Researcher: The target is a PadR family transcriptional regulator from Chishuiella sp.

Target sequence: MIDSQLYKGSLQPILLKLLQDNGKMYGYEMTQKIKLISNNQLEIKEGALYPALHKLEAQGIIEVEAEKIDGRIRKYYKLTEFGEKESVNRLQSIVNTLEQLQQLLQPQNI

Starting nanobody sequence: QVQLQESGGGLVQAGGSLRLSCAASGYTAKLYKRGWYRQAPGKEREFVAAIGVSGITNYADSVKGRFTISRDNAKNTVYLQMNSLKPEDTAVYYCAAWWVLSRTPDYWGQGTQVTVSS

Co-folded model of the target and the binder:
Amino acid sequence: MIDSQLYKGSLQPILLKLLQDNGKMYGYEMTQKIKLISNNQLEIKEGALYPALHKLEAQGIIEVEAEKIDGRIRKYYKLTEFGEKESVNRLQSIVNTLEQLQQLLQPQNI
Amino acid sequence: QVQLQESGGGLVQAGGSLRLSCAASGYTAKLYKRGWYRQAPGKEREFVAAIGVSGITNYADSVKGRFTISRDNAKNTVYLQMNSLKPEDTAVYYCAAWWVLSRTPDYWGQGTQVTVSS
Repeated sequence: MIDSQLYKGSLQPILLKLLQDNGKMYGYEMTQKIKLISNNQLEIKEGALYPALHKLEAQGIIEVEAEKIDGRIRKYYKLTEFGEKESVNRLQSIVNTLEQLQQLLQPQNI
Repeated sequence: QVQLQESGGGLVQAGGSLRLSCAASGYTAKLYKRGWYRQAPGKEREFVAAIGVSGITNYADSVKGRFTISRDNAKNTVYLQMNSLKPEDTAVYYCAAWWVLSRTPDYWGQGTQVTVSS
């Protein structure tokens, strides 16, 4: 079970990592990938997903491509050139935190 | 994608010093832990040293006090300063990179030979 307090504020970095690793994706695909990677322990609701994507789009970090598939419009999200570099900056803060926590939680602290 | 290239290997007398370099390419290289492994003929590849994203270092017991790992993020390069070299340090040295929570490296360099003569 994932602690919701530790998860809070991590959705944007998770989405950036997902796009960095997989290229363009549509929203449902993102939620299913996150669910799979987390062994079904993390289910991102549409009410959380799309506001986060909108904020990233407004910041110029991601862009939207609309495609018509079987008569339906599907929105794909991808990192912009700016977003590829900015995602590294935002992910670095998370990675630093994870490393520090790993160090602090090891039994060999002096 | 992270691509790694070692340099600085060679032949050195026991008691001597060598400095290995590992250049990385790719936007994401600074997100990874970096380190060195080595493989002597007929032996399994073994851990030598690692440096984390925040600069935390770890060393194998066999090299503590003799080897120093350092990181220059501006150049995407990691260094291994090897002092007081022994014939037992003879191996192919591999640069490695791995995600902070990975148990094994995600990316490897091609390797550079270090030979310490007695």

Modeller: Every structure and every verdict on binding here is predicted, not measured.

Researcher: Numbering sequentially along each chain, what does Y32->D in the binder's CDR1 do?

Modeller: It ranks worse, so the starting design remains the parent sequence. Y32 has no steady contact with the target, yet with aspartate there the binder cannot be placed reliably. The contacts don't explain this; perhaps the aromatic ring supports the loop's shape.

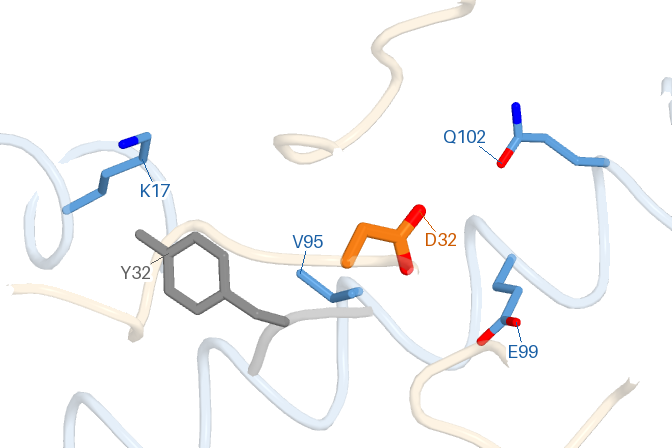
Y32->D, with the old side chain gray, the new one orange, and target residues K17, V95, E99 and Q102 blue. Throughout, dashed lines are the polar contacts of just the one model drawn; some don't hold up in repeat predictions, and the text doesn't count them.

Researcher: What about K33->R, G52->N and V100->I, one in each CDR?

Modeller: The calculation disfavors that candidate. In the parent sequence, V100 rests against the target's V95, L98 and E99, while binder residues K33 and G52 only graze E99. All three side chains grow, which might crowd this patch, but the new pose is too uncertain to tell.

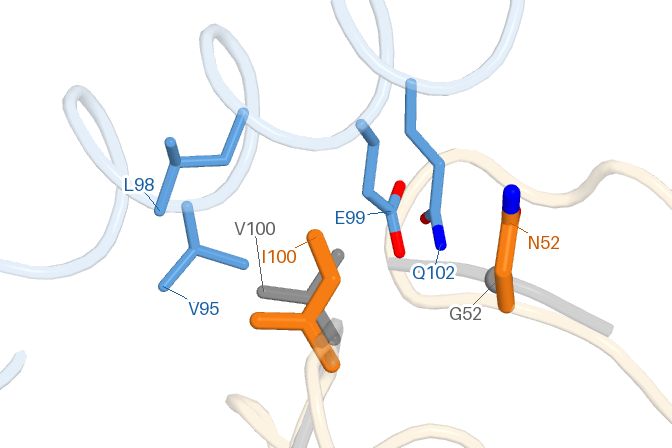
V100->I and G52->N beside target residues V95, L98, E99 and Q102.

Researcher: How do Y27->V and L31->I in CDR1 fare with I56->W in CDR2?

Modeller: They rank far worse, with no dependable pose. Originally Y27 lies against target E84, K85 and V88, L31 against target V88, L91 and Q92, and I56 against target Q103. The replacements are all hydrophobic but differently shaped, suggesting that hydrophobicity alone is not enough.

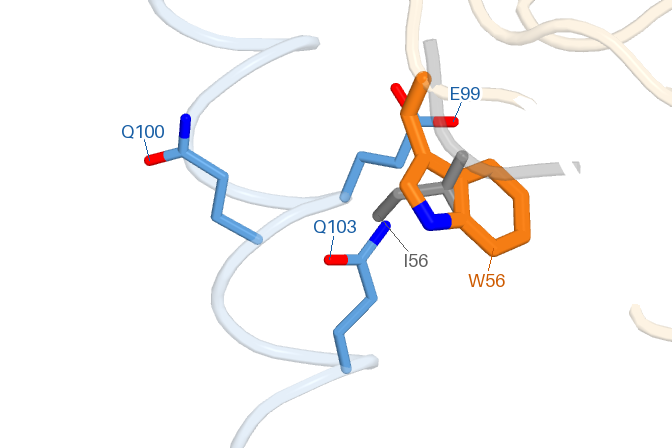
I56->W beside target residues E99, Q100 and Q103.

Researcher: And Y27->F, L31->Y and G55->A?

Modeller: That combination is inferior by the score, and its placement is unclear. Binder position 27 loses a hydroxyl, position 31 brings a bulky ring to target V88, L91 and Q92, and position 55 gains a methyl near target E99. Any of them could be responsible.

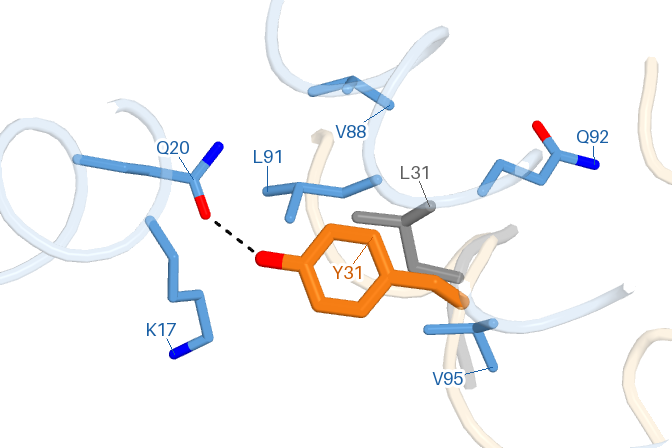
L31->Y among target residues K17, Q20, V88, L91, Q92 and V95.

Researcher: What happens with V100->E alone, in CDR3?

Modeller: It is strongly disfavored by the calculation, and no convincing complex emerges. The valine covers the target's nonpolar V95 and L98 and touches its E99. Glutamate would probably bury a charge there, next to another negative charge.

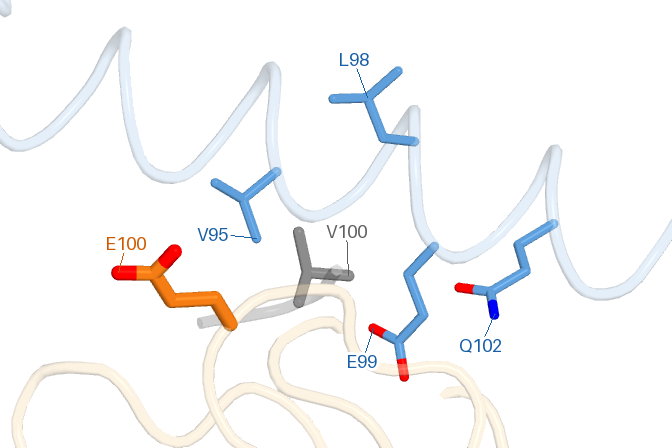
V100->E beside target residues V95, L98, E99 and Q102.

Researcher: Suppose the binder takes Y27->L, Y32->K and S54->K.

Modeller: It ranks far worse and has no settled position. It gives up the ring lying on target E84, K85 and V88 and the serine hydroxyl bonded to target E99, while adding two positive charges. Those effects cannot be separated.

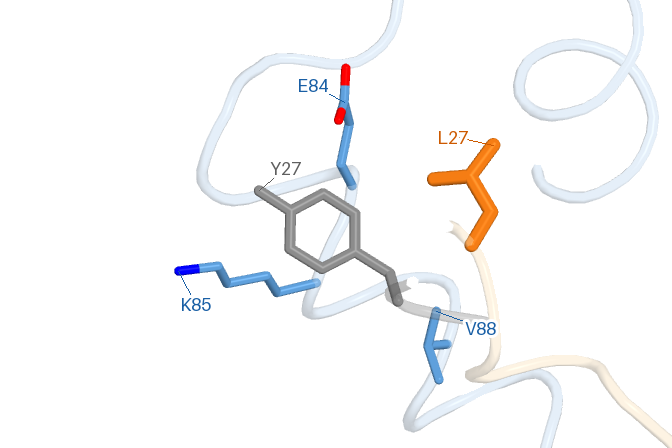
Y27->L, overlaid on the parent sequence's pose, with target residues E84, K85 and V88.

Researcher: What does G52->H in CDR2 do by itself?

Modeller: By the score it is far inferior. The glycine only brushes target E99, and with histidine the pose becomes unreliable. I infer that a ring is too bulky for this spot or distorts the loop.

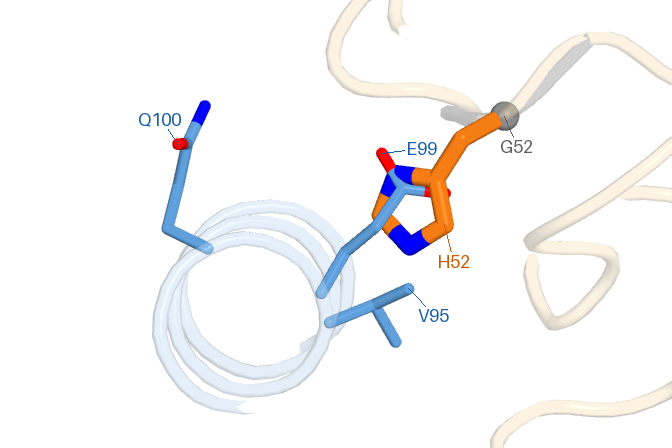
G52->H, overlaid on the parent sequence's pose, with target residues V95, E99 and Q100.

Researcher: How about S54->I in CDR2 with L101->G in CDR3?

Modeller: The pair ranks far worse than the parent sequence. Isoleucine cannot make the serine's side-chain hydrogen bond to target E99, and glycine removes a leucine that lightly touches target Q102. Without a trustworthy pose, I cannot say what replaces either contact.

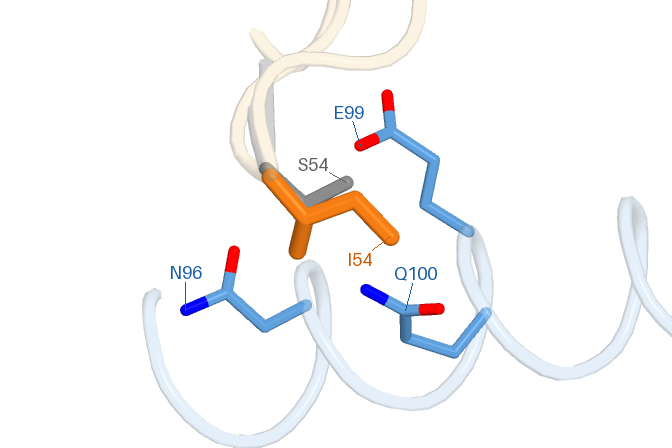
S54->I, overlaid on the parent sequence's pose, with target residues N96, E99 and Q100.

Researcher: And Y27->F together with L31->W?

Modeller: The calculation heavily disfavors them, leaving the binder's position unresolved. Its leucine fits against target V88, L91 and Q92, where tryptophan may be too large, though the missing hydroxyl at binder position 27 could also matter.

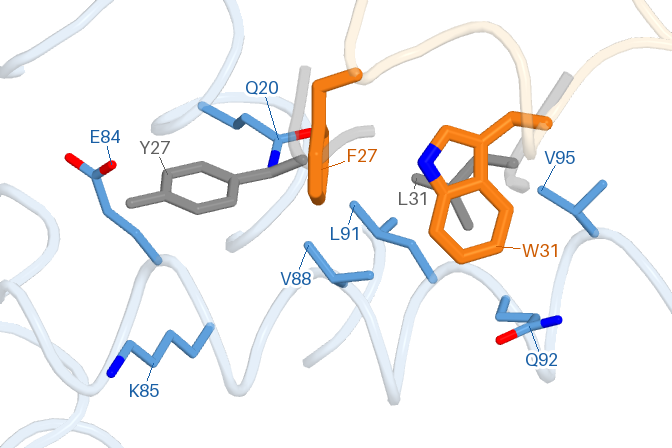
L31->W and Y27->F with target residues including E84, K85, V88, L91 and Q92.

Researcher: What does K30->G in CDR1 give?

Modeller: It ranks better and becomes the parent sequence. The lysine lies against target V88 and Q92, whereas glycine hardly reaches Q92. Meanwhile the binder's Y27 gains a contact with target Q20. Removing the long side chain plausibly lets the loop settle more favorably.

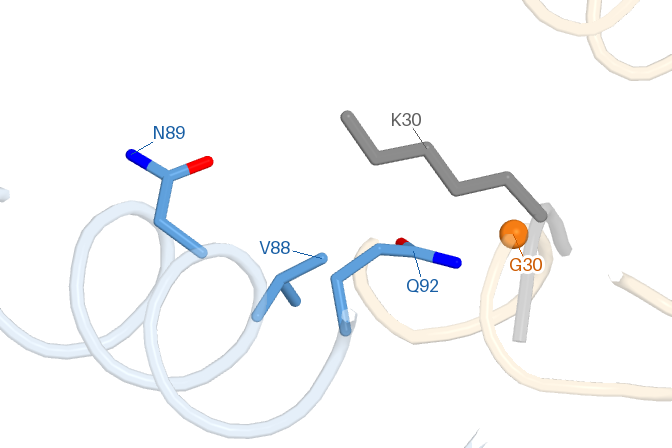
K30->G beside target residues V88, N89 and Q92.

Researcher: From there, what about G30->T with W99->S?

Modeller: That candidate is far inferior by the score, with no credible pose. The binder's W99 spans target K17 and V95, a surface serine is too small to cover. That loss is a likely cost, but threonine may also constrain CDR1.

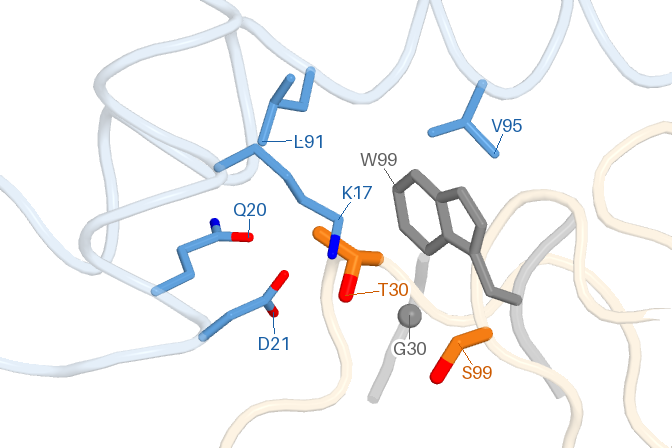
G30->T and W99->S, overlaid on the parent sequence's pose, with target residues K17, Q20, D21, L91 and V95.

Researcher: How do Y27->F and S54->K compare with the parent sequence?

Modeller: They rank far worse, and the complex is poorly defined. Each removes a binder hydroxyl: one from the ring against target Q20, E84 and V88, the other from a hydrogen bond to target E99. Putting lysine near that glutamate evidently does not guarantee a useful salt bridge.

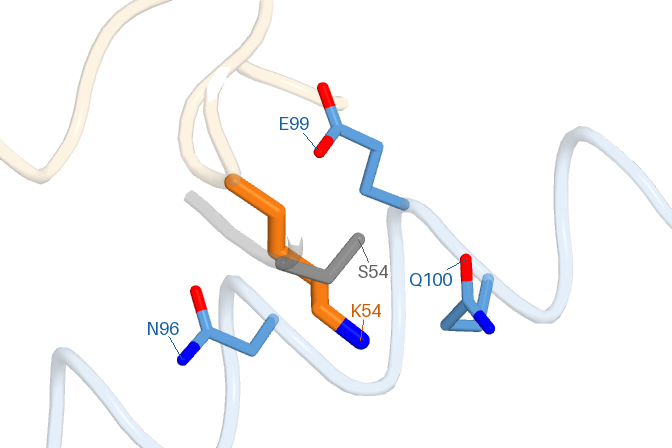
S54->K beside target residues N96, E99 and Q100.

Researcher: What about T28->N in CDR1 and I56->F in CDR2?

Modeller: The calculation favors this candidate, and both substitutions enter the parent sequence. Asparagine keeps the threonine's contact with target Q20 and adds a hydrogen bond to it. Where isoleucine reaches only target Q103, phenylalanine spreads over E99, Q100 and Q103, whose methylene groups can support a ring. Elsewhere, binder Q1 hydrogen-bonds to the backbone of target D21, and binder L101 settles against target L98. Either substitution, or both, could account for the gain.

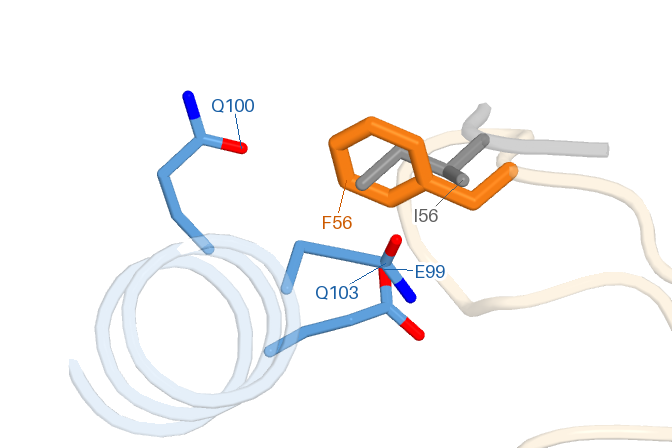
I56->F beside target residues E99, Q100 and Q103.

Researcher: And L31->P, K33->S and V100->R?

Modeller: They are strongly disfavored by the calculation, with no reliable placement. Proline may distort CDR1 where it meets target V88, L91 and Q92, and arginine brings a long, charged chain to target V95 and L98. The binder's K33 has only glancing contacts to lose, but its share is unknown.

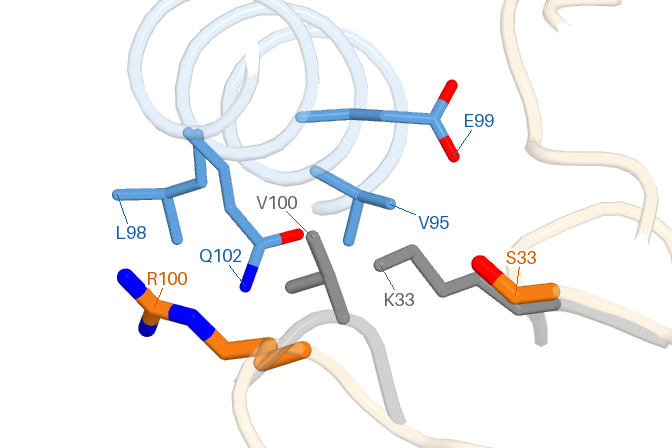
V100->R and K33->S, overlaid on the parent sequence's pose, with target residues V95, L98, E99 and Q102.

Researcher: What comes of G30->S with V100->Y?

Modeller: This one ranks worse. Serine gains a hydrogen bond to target Q92, but tyrosine retains only target L98, losing the valine's contacts with V95 and E99 and its backbone hydrogen bond to Q102. Binder L101 also comes off target L98. The disturbance in CDR3 seems to outweigh the new bond.

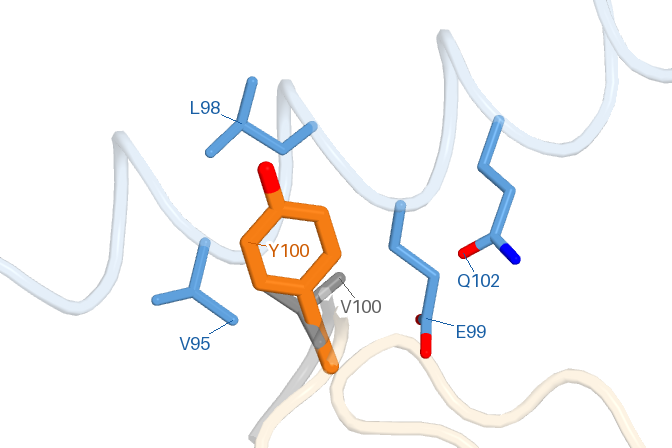
V100->Y beside target residues V95, L98, E99 and Q102.

Researcher: How does the binder do with Y32->L, F56->I and V100->F?

Modeller: It is far inferior by the score, and its pose is doubtful. Binder position 56 loses the ring covering target E99, Q100 and Q103, while position 100 gains one where valine already fits. Leucine also replaces a tyrosine that now skims target K17 and D21. No single cause is isolated.

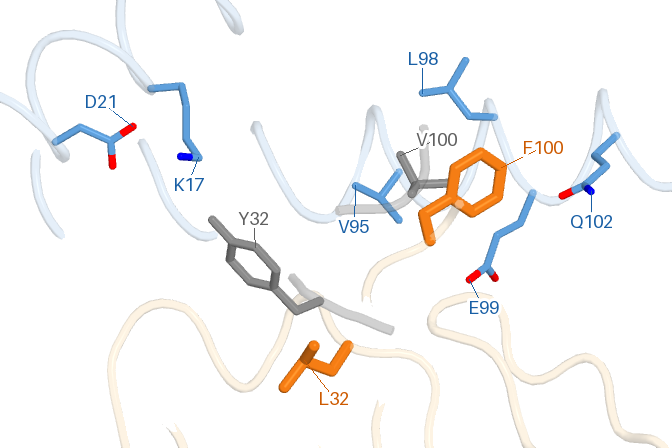
V100->F and Y32->L with target residues K17, D21, V95, L98, E99 and Q102.

Researcher: What about Y27->K, L31->F and W99->I?

Modeller: Together they rank far worse, without a clear docking position. All three replace established binder contacts, which between them cover target K17, Q20 and the helix face from E84 to V95. Removing two rings and enlarging the leucine probably spoils that fit.

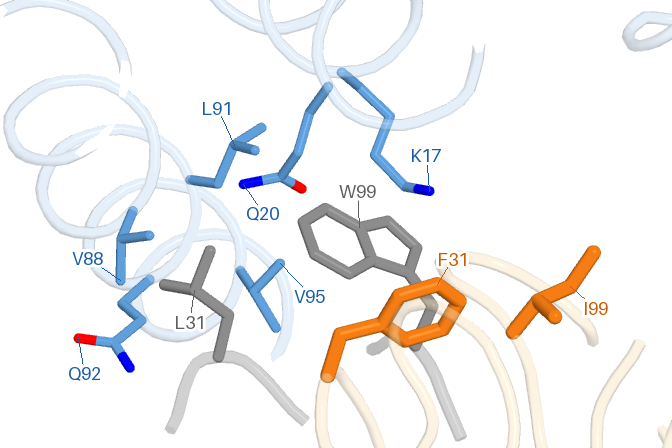
L31->F and W99->I with target residues K17, Q20, V88, L91, Q92 and V95.

Researcher: And G52->N, V53->I and F56->L, all in CDR2?

Modeller: That candidate ranks about level, so the parent sequence stays. Asparagine rests against target E99, and isoleucine keeps the valine's contacts while adding packing on that same glutamate. Binder Y32 also gains a hydrogen bond to target K17. However, leucine scarcely reaches target Q103 and loses the ring's broad coverage, so gains and losses may cancel. Binder position 52 can evidently accept more than glycine in this setting.

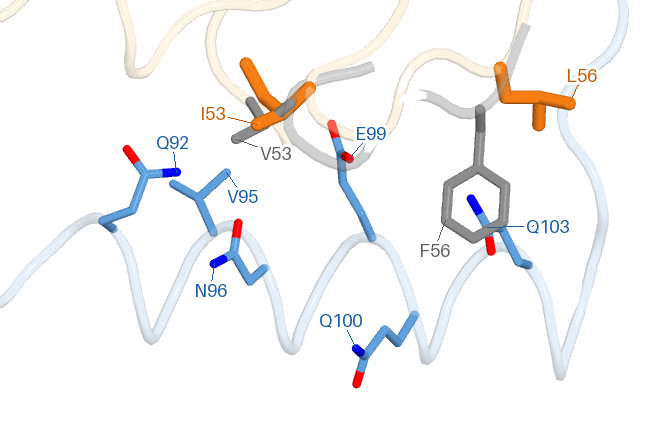
V53->I and F56->L with target residues including V95, E99, Q100 and Q103.

Researcher: What do K33->F, S54->I and L101->G do?

Modeller: They are superior by the score and are carried forward. Phenylalanine lies against target E99, which the lysine only grazes. Isoleucine trades the serine's side-chain hydrogen bond for packing on target N96, E99 and Q100, keeping the backbone bond to E99, and binder F56 adds another backbone bond to that residue. In exchange, binder position 101 leaves target L98, and binder V100 loses its contact with target E99 and its bond to Q102.

S54->I and L101->G rank far worse as a pair in the starting design, so their effect depends on context. The difference could come from K33->F, from the substitutions already adopted, or from both.

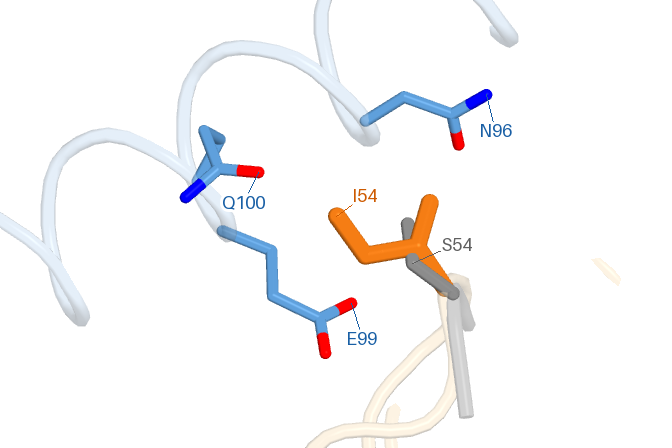
S54->I beside target residues N96, E99 and Q100.

Researcher: Which design comes out best overall?

Modeller: The one carrying T28->N, K30->G, K33->F, S54->I, I56->F and L101->G. It ranks far better than the start, and its interface is predicted with confidence.

Its sequence is: QVQLQESGGGLVQAGGSLRLSCAASGYNAGLYFRGWYRQAPGKEREFVAAIGVIGFTNYADSVKGRFTISRDNAKNTVYLQMNSLKPEDTAVYYCAAWWVGSRTPDYWGQGTQVTVSS

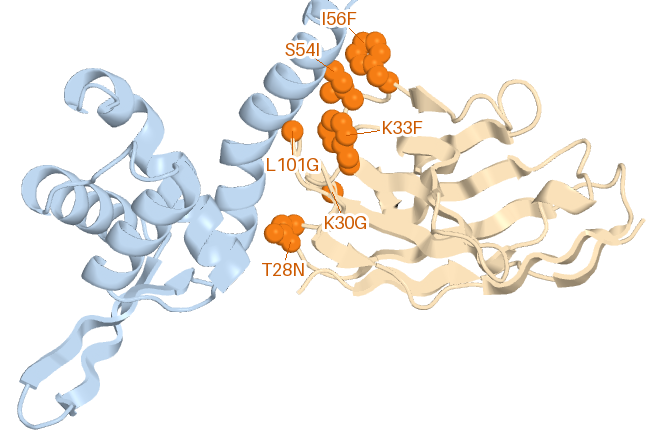
The whole final complex, with the target pale blue, the binder pale orange, and side chains that differ from the start as orange spheres.

Researcher: So what does this target want from a binder?

Modeller: The predictions favor close packing along the target's helical surface from E84 to Q103, extending to K17 and Q20. In CDR1, that means tyrosine at 27 against target Q20, E84 and V88, and leucine at 31 against target V88, L91 and Q92. Asparagine at 28 supplies a hydrogen bond to target Q20. Glycine at 30 is the only gain traced to a single substitution.

In CDR2, the favored design surrounds target E99 with backbone hydrogen bonds from binder positions 53 to 56. Nonpolar side chains provide the packing: valine at 53, isoleucine at 54 and phenylalanine at 56, joined by phenylalanine at 33 from CDR1. In CDR3, it keeps tryptophan at 99 across target K17 and V95, and a compact valine at 100 on target V95 and L98.

The clearest things to avoid in the binder are aspartate at 32, histidine at 52 and glutamate at 100, each disfavored alone. Candidates that replace Y27, L31 or W99, put lysine at 54, or otherwise enlarge position 100 also rank worse, although that evidence comes from combinations, and a substitution's predicted effect can change with the sequence around it.